# Mutating a nanobody against a bacterial gamma-glutamylcyclotransferase

The target, a gamma-glutamylcyclotransferase from a Bacillota bacterium: MLRKYYLAYGSNLNLEQMKKRCHSFKVIDTINLQGYRLVYKGSEDNYAYLTIEKCENSYVPLALFSISLFDTIALDNYEGYPFFYSKKYFTVDIEGKEKDAFLYVMNNDNDYHIPLDEYVEICKKGYKDFNFDEAILDKAYSDTCKNIKKLELKR

The starting nanobody: QVQLVESGGGLVQAGGSLRLSCVVSGSTFAFLTMGWYRQAPGKQRELVAAIYFYGGTEYVDSVKGRFTISKDNAKKTVYLQMNSLKPEDTADYFCNLKDRLYPGEEVWGQGTQVTVSS

The predicted pose of the binder on its target:
């Protein structure tokens, strides 16, 4: 039986939401992705969503899911793959064996924007579901604001 | 409590234009994937145009270049601009939404009639 391994860092951490999207997922582990940070990007304010970008001395907590091929198709549709998000692959250790796992990363044609409060609350519940440090989400928001201000000051 | 109210249908001569509107209430508009569907008498309902939560659009081949779907986030409204109308565009037009955050929930409007006379 073919399984895919999926790394979640955003709204799919919310297990209530994940159950609606995927019917056969299993939580395998949690890991920290070193050298990346969370930010919000999108087309405009209130249409921004989480993504990751490289950032020295930062990390992003991830949940590792095992999902079916059909669940992968459902997630691809939900995420707007490949037009809105692309897939990035990482090697993870599962029971002593190296496996490829993917996460969704937003395509480069989006800018920093402020997310809708409801989206942030969905992601915060996901953090609670996995006992992740919610300060990381607060920092993602503040880092996004800082980058918006930087762009406004450029000439 | 999510409601969709369509408007803008009517009778128009071939070659003319109409703009359909779909106003959303009771939901967070930013997370919605929305579409326009149409149903002619005796036929199955078909997708005409969709606008995804991220702003991407999709059209059925028969309307490409003639119809444009768009949104106004402040008014929580999705539009279908229909140009170069043909008699075969005659149908009931329905607005539909699917909330990205609450998958499996789908809401339909009551529809607005478009009649294109030759």

The site is rich in aromatics. Target Y47 and Y49 lie on strand, F83 and F84 in a loop, and Y78 and Y119 in helices, accompanied by the aliphatic L116 and I122 and polar residues such as Q17, K20, E79 and E118. The nanobody meets this surface with all three CDRs and its framework N73. Numbering is sequential along each chain, with no antibody scheme.

All structures here are predicted, and every binding outcome is computed from them rather than measured.

## Candidate 1: L101F

Binder L101, in CDR3, rests against target Y119 and I122 and makes a backbone hydrogen bond to Q17. Next to the starting design, the L101F variant is predicted to bind far better, and it becomes the best design so far.

The phenylalanine keeps those contacts and also packs against target Q17 and Y78, while binder F31 picks up target E118 and I122. The larger ring probably fills space that leucine leaves open.

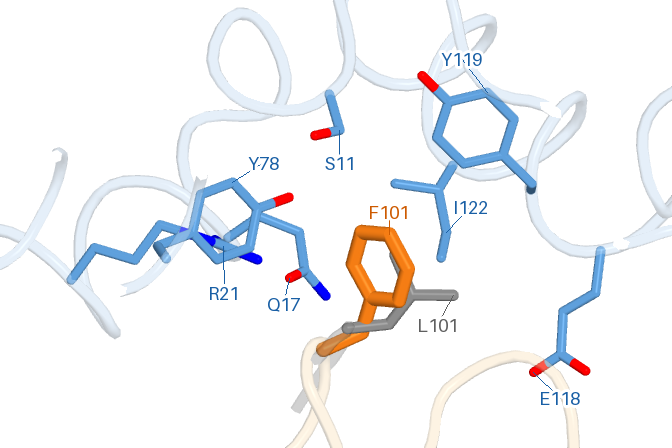
L101F near target Q17, Y78, Y119 and I122, with the old side chain gray, the new one orange and target residues blue. The close-ups each come from a single predicted structure, whose polar contacts are dashed; the description keeps to bonds found in a majority of the models.

## Candidate 2: A30G+F31L+Y54I

In CDR1, A30 touches target Y47 and makes a backbone hydrogen bond to Y49, while F31 covers target L116, E118, Y119 and I122. In CDR2, Y54 lies against target G80 and F84. This variant is modelled as a far worse binder than the best design so far and is dropped.

No reliable pose emerges. Removing two contacting rings and loosening the backbone could all cost something, but their effects cannot be separated.

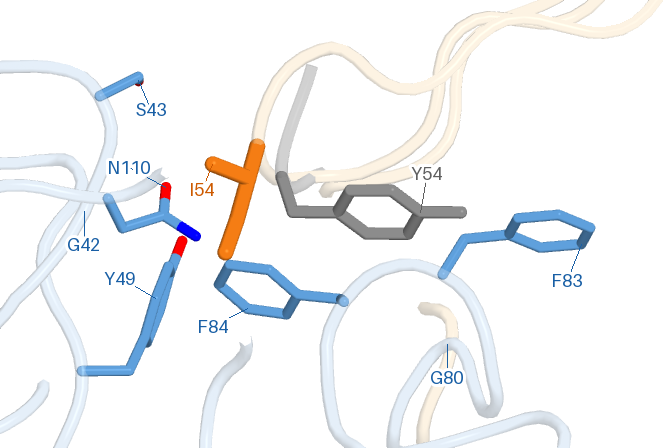
Y54I overlaid on the earlier pose, near target G80, F83 and F84.

## Candidate 3: F31Y+R100S+P103V

Binder F31 occupies the patch around target L116 and Y119. In CDR3, R100 packs against target Y78, hydrogen-bonds to its backbone and forms a salt bridge with E79, while binder P103 touches target K20. Benchmarked against the best design so far, the variant ranks far lower for predicted binding and is set aside.

Its placement is uncertain. Serine cannot match arginine's reach, and a hydroxyl may sit poorly at position 31, though neither is tested alone.

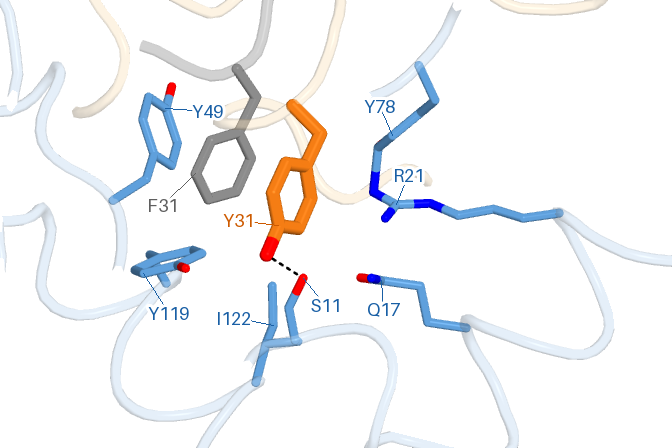
F31Y among target Y49, Y78, Y119 and I122.

## Candidate 4: Y54L+Y102V+P103F

Binder Y54 contacts target G80 and F84. In CDR3, Y102 only grazes target Q17, K20, E118 and I122, and its neighbour P103 leans on target K20. These mutations yield a binder expected to grip far less firmly than the best design so far, so none is kept.

The model cannot place it convincingly. Losing the CDR2 ring or reshaping CDR3 could be responsible.

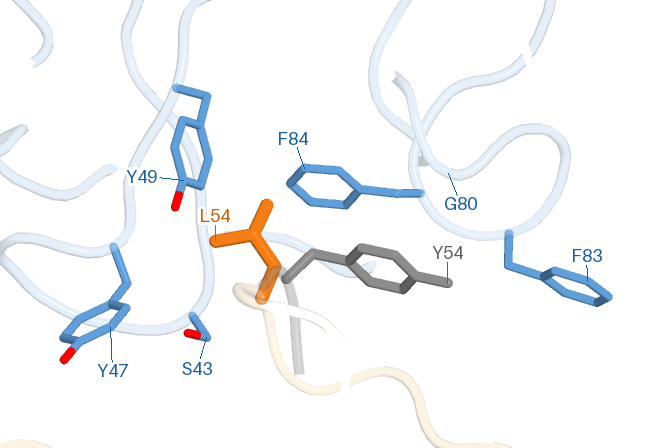
Y54L overlaid on the earlier pose, beside target Y49, G80, F83 and F84.

## Candidate 5: F29G

Binder F29, in CDR1, only brushes target Y47. Predicted affinity after F29G falls below that of the best design so far, and phenylalanine stays.

Glycine makes a backbone hydrogen bond to target Y49, but the bonds from binder T28 to target E118 and from binder F101 to target Q17 disappear. A bulky side chain here may support the loop's shape despite making little direct contact.

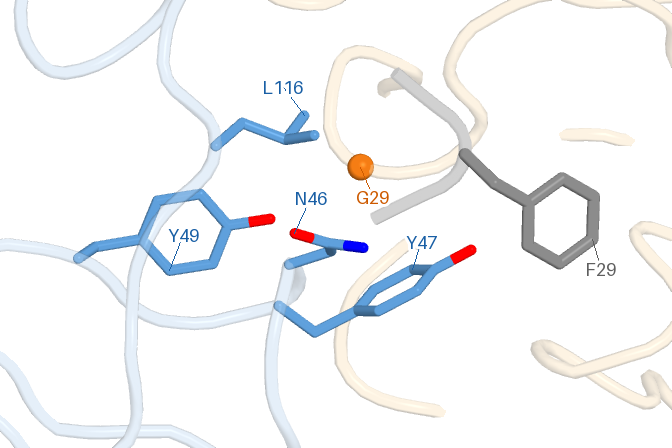
F29G near target Y47 and Y49, with the old binder laid onto the new pose.

## Candidate 6: A30P

Binder A30 sits against target Y47, its backbone hydrogen-bonded to Y49. Relative to the best design so far, the computed effect of A30P on binding is strongly unfavorable, and alanine is retained.

Proline loses both interactions and touches target L116 instead. Elsewhere, binder R100 comes close to the like-charged target R21. Proline lacks an amide hydrogen and restricts the backbone, either of which could explain the missing bond.

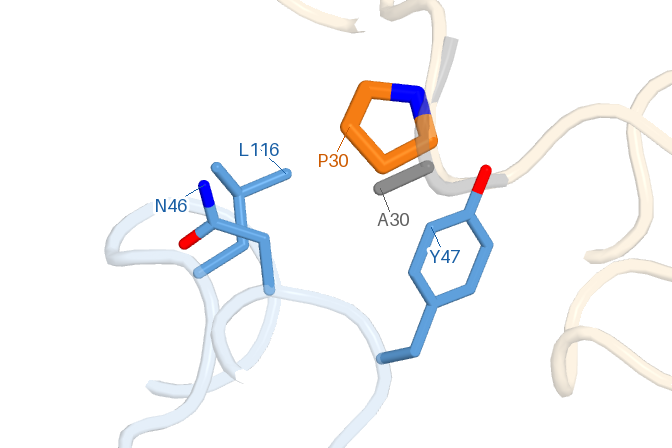
A30P beside target N46, Y47 and L116.

## Candidate 7: Y54D

Binder Y54 lays its ring against G80 and F84 in the target loop. Next to the best design so far, Y54D is predicted to bind far worse and is discarded.

There is no dependable pose to inspect. A short carboxylate probably gives up the ring's packing and is costly to desolvate against this nonpolar surface.

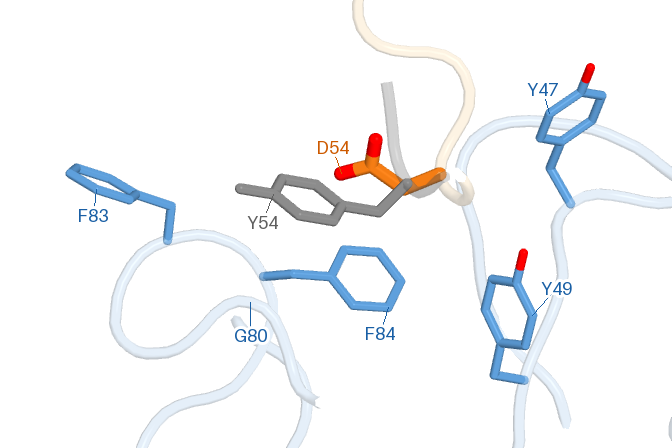
Y54D with target G80, F83 and F84.

## Candidate 8: Y54F

This mutation removes only the hydroxyl from the binder ring facing target G80 and F84. The variant is modelled as a worse binder than the best design so far, so tyrosine remains.

Phenylalanine keeps both contacts and adds target F83, so local packing does not explain the drop. Farther away, binder R100 loses its packing against target Y78 and approaches R21. The penalty is smaller than with aspartate, suggesting that the ring does much of the work.

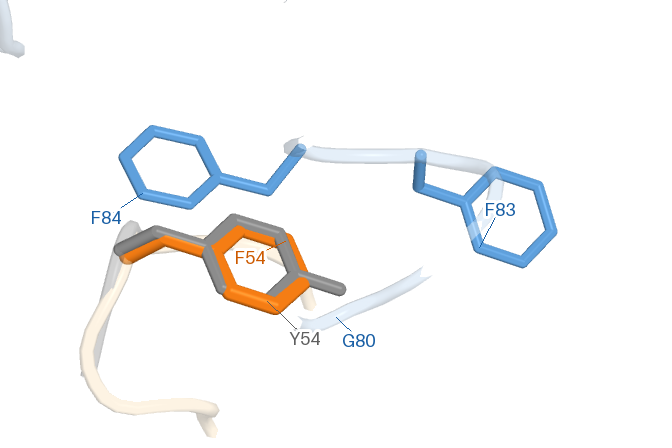
Y54F beside target G80, F83 and F84.

## Candidate 9: M34I+R100K+F101L

M34, in CDR1, makes no consistent target contact. Binder R100 engages target Y78 and E79, and binder F101 nestles among target Q17, Y78, Y119 and I122. Benchmarked against the best design so far, this combination ranks far lower for predicted binding and is dropped.

Its pose is unresolved. F101L reverses the gain of candidate 1, making it a likely contributor, but the other mutations may matter too.

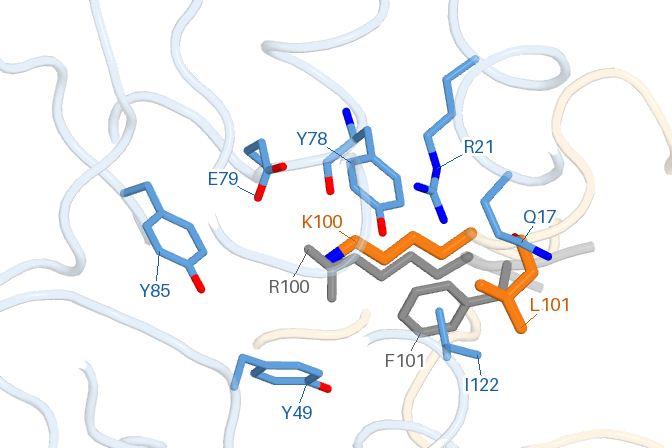
F101L and R100K near target Q17, Y78, E79 and I122.

## Candidate 10: Y102G

Binder Y102 makes only glancing contact with target Q17, K20, E118 and I122. Y102G yields a binder expected to hold less firmly than the best design so far, and it is not kept.

The pose moves, leaving glycine skimming target N77 and Y78. Binder A30 loses target Y47, and binder F31 trades target L116 for S11 and Q17. Tyrosine may steady CDR3 and, through it, the nanobody's orientation.

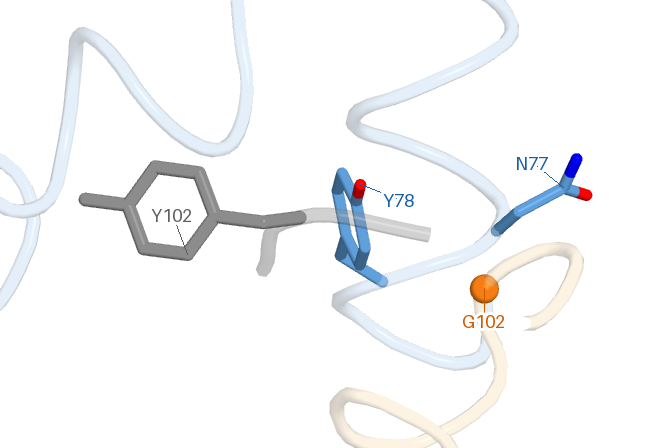
Y102G near target N77 and Y78, with the old binder laid onto the new pose.

## Candidate 11: F53L

F53, in CDR2, packs against target Y49 and F84. Predicted affinity after F53L is sharply reduced from the best design so far, and the mutation is discarded.

No trustworthy pose results. Leucine is hydrophobic too, so the two target rings probably call for a broader, flatter partner.

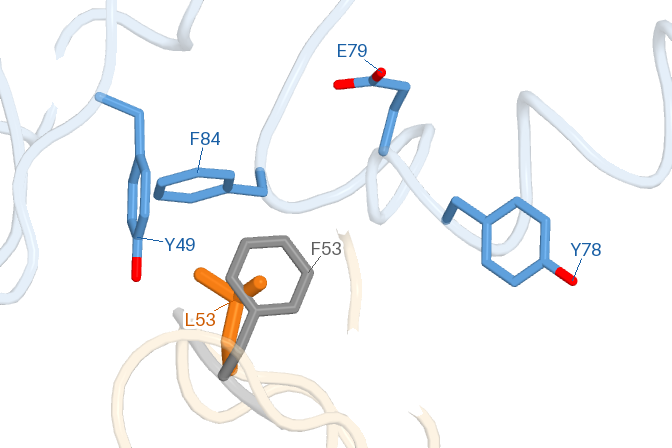
F53L with target Y49, E79 and F84.

## Candidate 12: F53W

Here the same binder ring, against target Y49 and F84, becomes an indole. The computed effect of F53W on binding is favorable, and L101F+F53W replaces L101F as the best design so far.

Tryptophan retains both aromatic partners and reaches target E79. Taken with the leucine result, this suggests that the position rewards aromatic surface area.

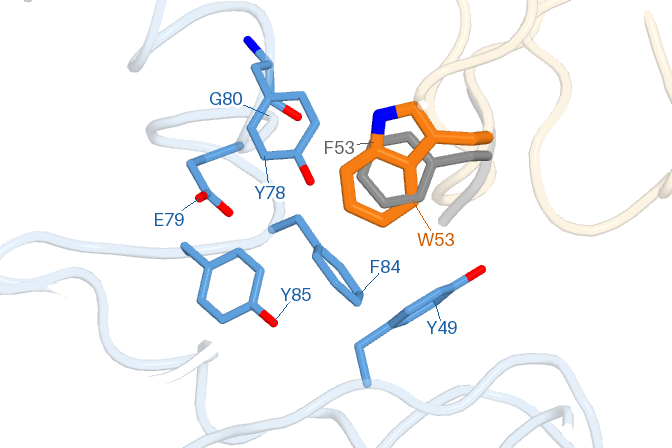
F53W among target Y49, Y78, E79 and F84.

## Candidate 13: Y54T

With tryptophan beside it, binder Y54 touches target G80, F83 and F84. Next to the best design so far, Y54T is predicted to bind far worse and is left behind.

The model finds no settled arrangement. Since threonine is neutral, loss of the ring offers a simpler explanation than charge for both this result and Y54D.

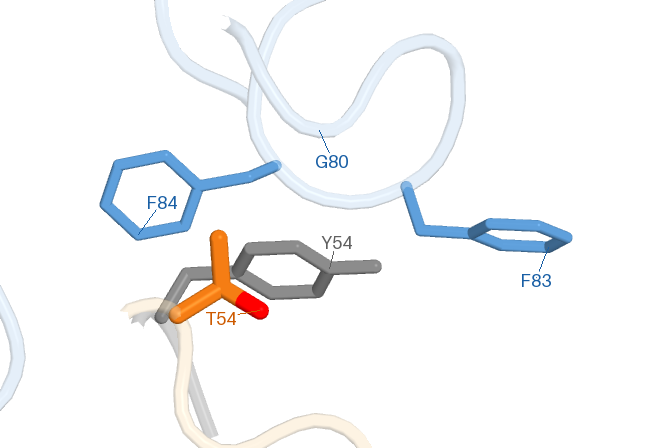
Y54T facing target G80, F83 and F84.

## Candidate 14: F29M+T33N+R100K

In CDR1, F29 grazes target Y47 and T33 has no persistent contact. Binder R100 packs against target Y78 and pairs with E79. The variant is modelled as a better binder than the best design so far, and all three mutations carry forward.

Methionine now packs against target Y47, asparagine still has no steady partner, and lysine keeps target Y78 but loses the salt bridge. Binder T28 exchanges its bond to target E118 for packing against L116, and binder F31 gains target Y49 while losing I122. A better-seated CDR1 may outweigh the losses, but no single mutation can take the credit.

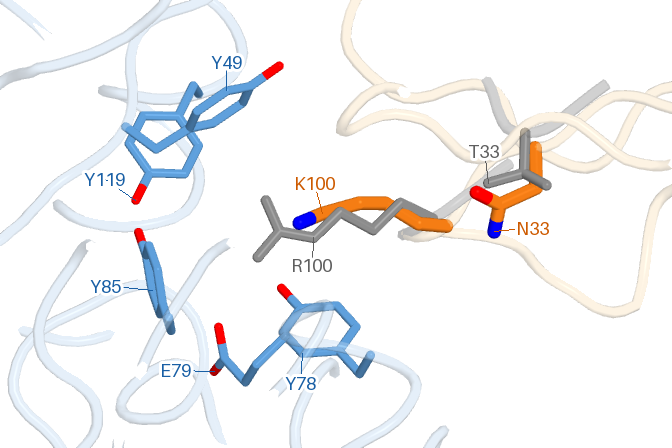
R100K and T33N with target Y49, Y78 and E79.

## Candidate 15: T28M+A30V+Y102G

In CDR1, T28 touches target L116 and A30 engages target Y47 and Y49. Binder Y102 now rests on target K20. Benchmarked against the best design so far, the variant ranks far lower for predicted binding and is dropped.

The nanobody shifts. Methionine reaches target E118 and I122, valine keeps the bond to target Y49 but packs against L116, and glycine makes no stable contact. Binder M29 loses target Y47, and binder F31 loses target Y49 and L116. Y102G was already unfavorable alone, and extra bulk in CDR1 may compound that.

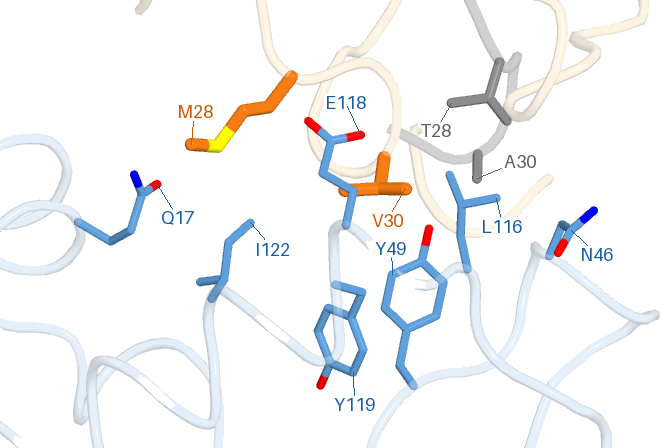
A30V and T28M near target Y49, L116, E118 and I122.

## Candidate 16: Y54S+K100P+F101Y

Binder Y54 contacts target G80 and F84, binder K100 lies along target Y78, and binder F101 sits among target Q17, Y78, Y119 and I122. The combination yields a binder expected to grip far less firmly than the best design so far, and it is not adopted.

No clear pose is available. Serine resembles the other costly ring removals at position 54, although the proline or added hydroxyl could also disturb CDR3.

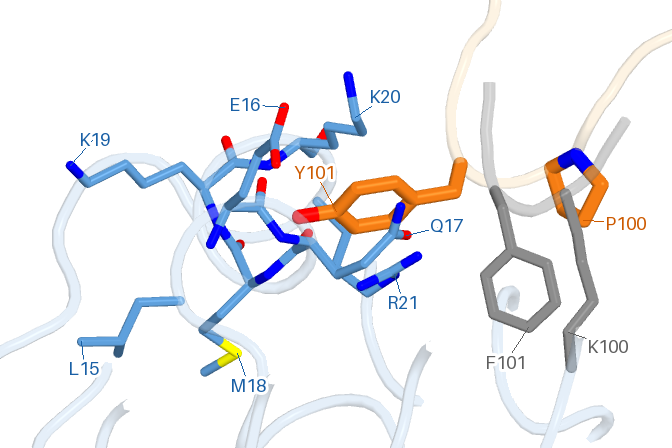
F101Y and K100P overlaid on the earlier pose, near target Q17, K20 and R21.

## What this target wants

The best design overall is candidate 14, carrying F29M+T33N+F53W+R100K+L101F: QVQLVESGGGLVQAGGSLRLSCVVSGSTMAFLNMGWYRQAPGKQRELVAAIYWYGGTEYVDSVKGRFTISKDNAKKTVYLQMNSLKPEDTADYFCNLKDKFYPGEEVWGQGTQVTVSS

It is predicted to bind far better than the start, with a confidently modelled interface.

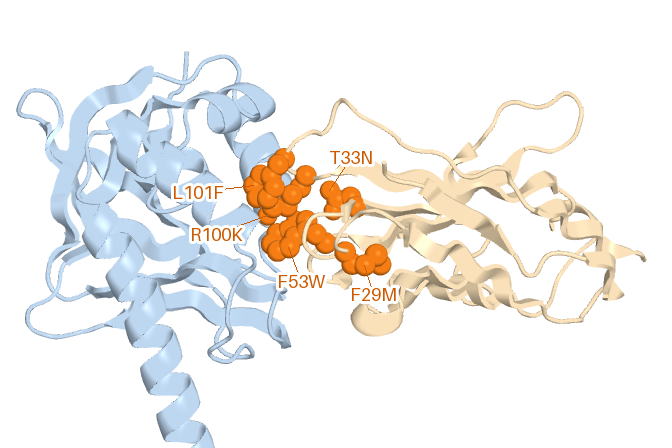
The final complex, with the target pale blue, the binder pale orange and the mutated side chains as orange spheres.

The predictions favor large aromatics at three binder positions: phenylalanine at 101 against target Q17, Y78, Y119 and I122; tryptophan at 53 against target Y49, E79 and F84; and tyrosine at 54 against target G80 and F84. In the final model, the tryptophan also hydrogen-bonds to the backbone of target Y78.

In CDR1, they favor a small alanine at 30, bonded through its backbone to target Y49, between bulky hydrophobic residues at 29 and 31, though 31 is never changed alone. Framework N73, never mutated, adds contacts with target E44 and Y47. Binder position 100 can present arginine or lysine to target Y78, and its salt bridge appears dispensable in the final combination.

The predictions disfavor leucine at binder positions 53 and 101, small polar residues at 54, proline at 30, and glycine at 29 or 102, where even side chains with little direct contact seem to help hold the loops in place.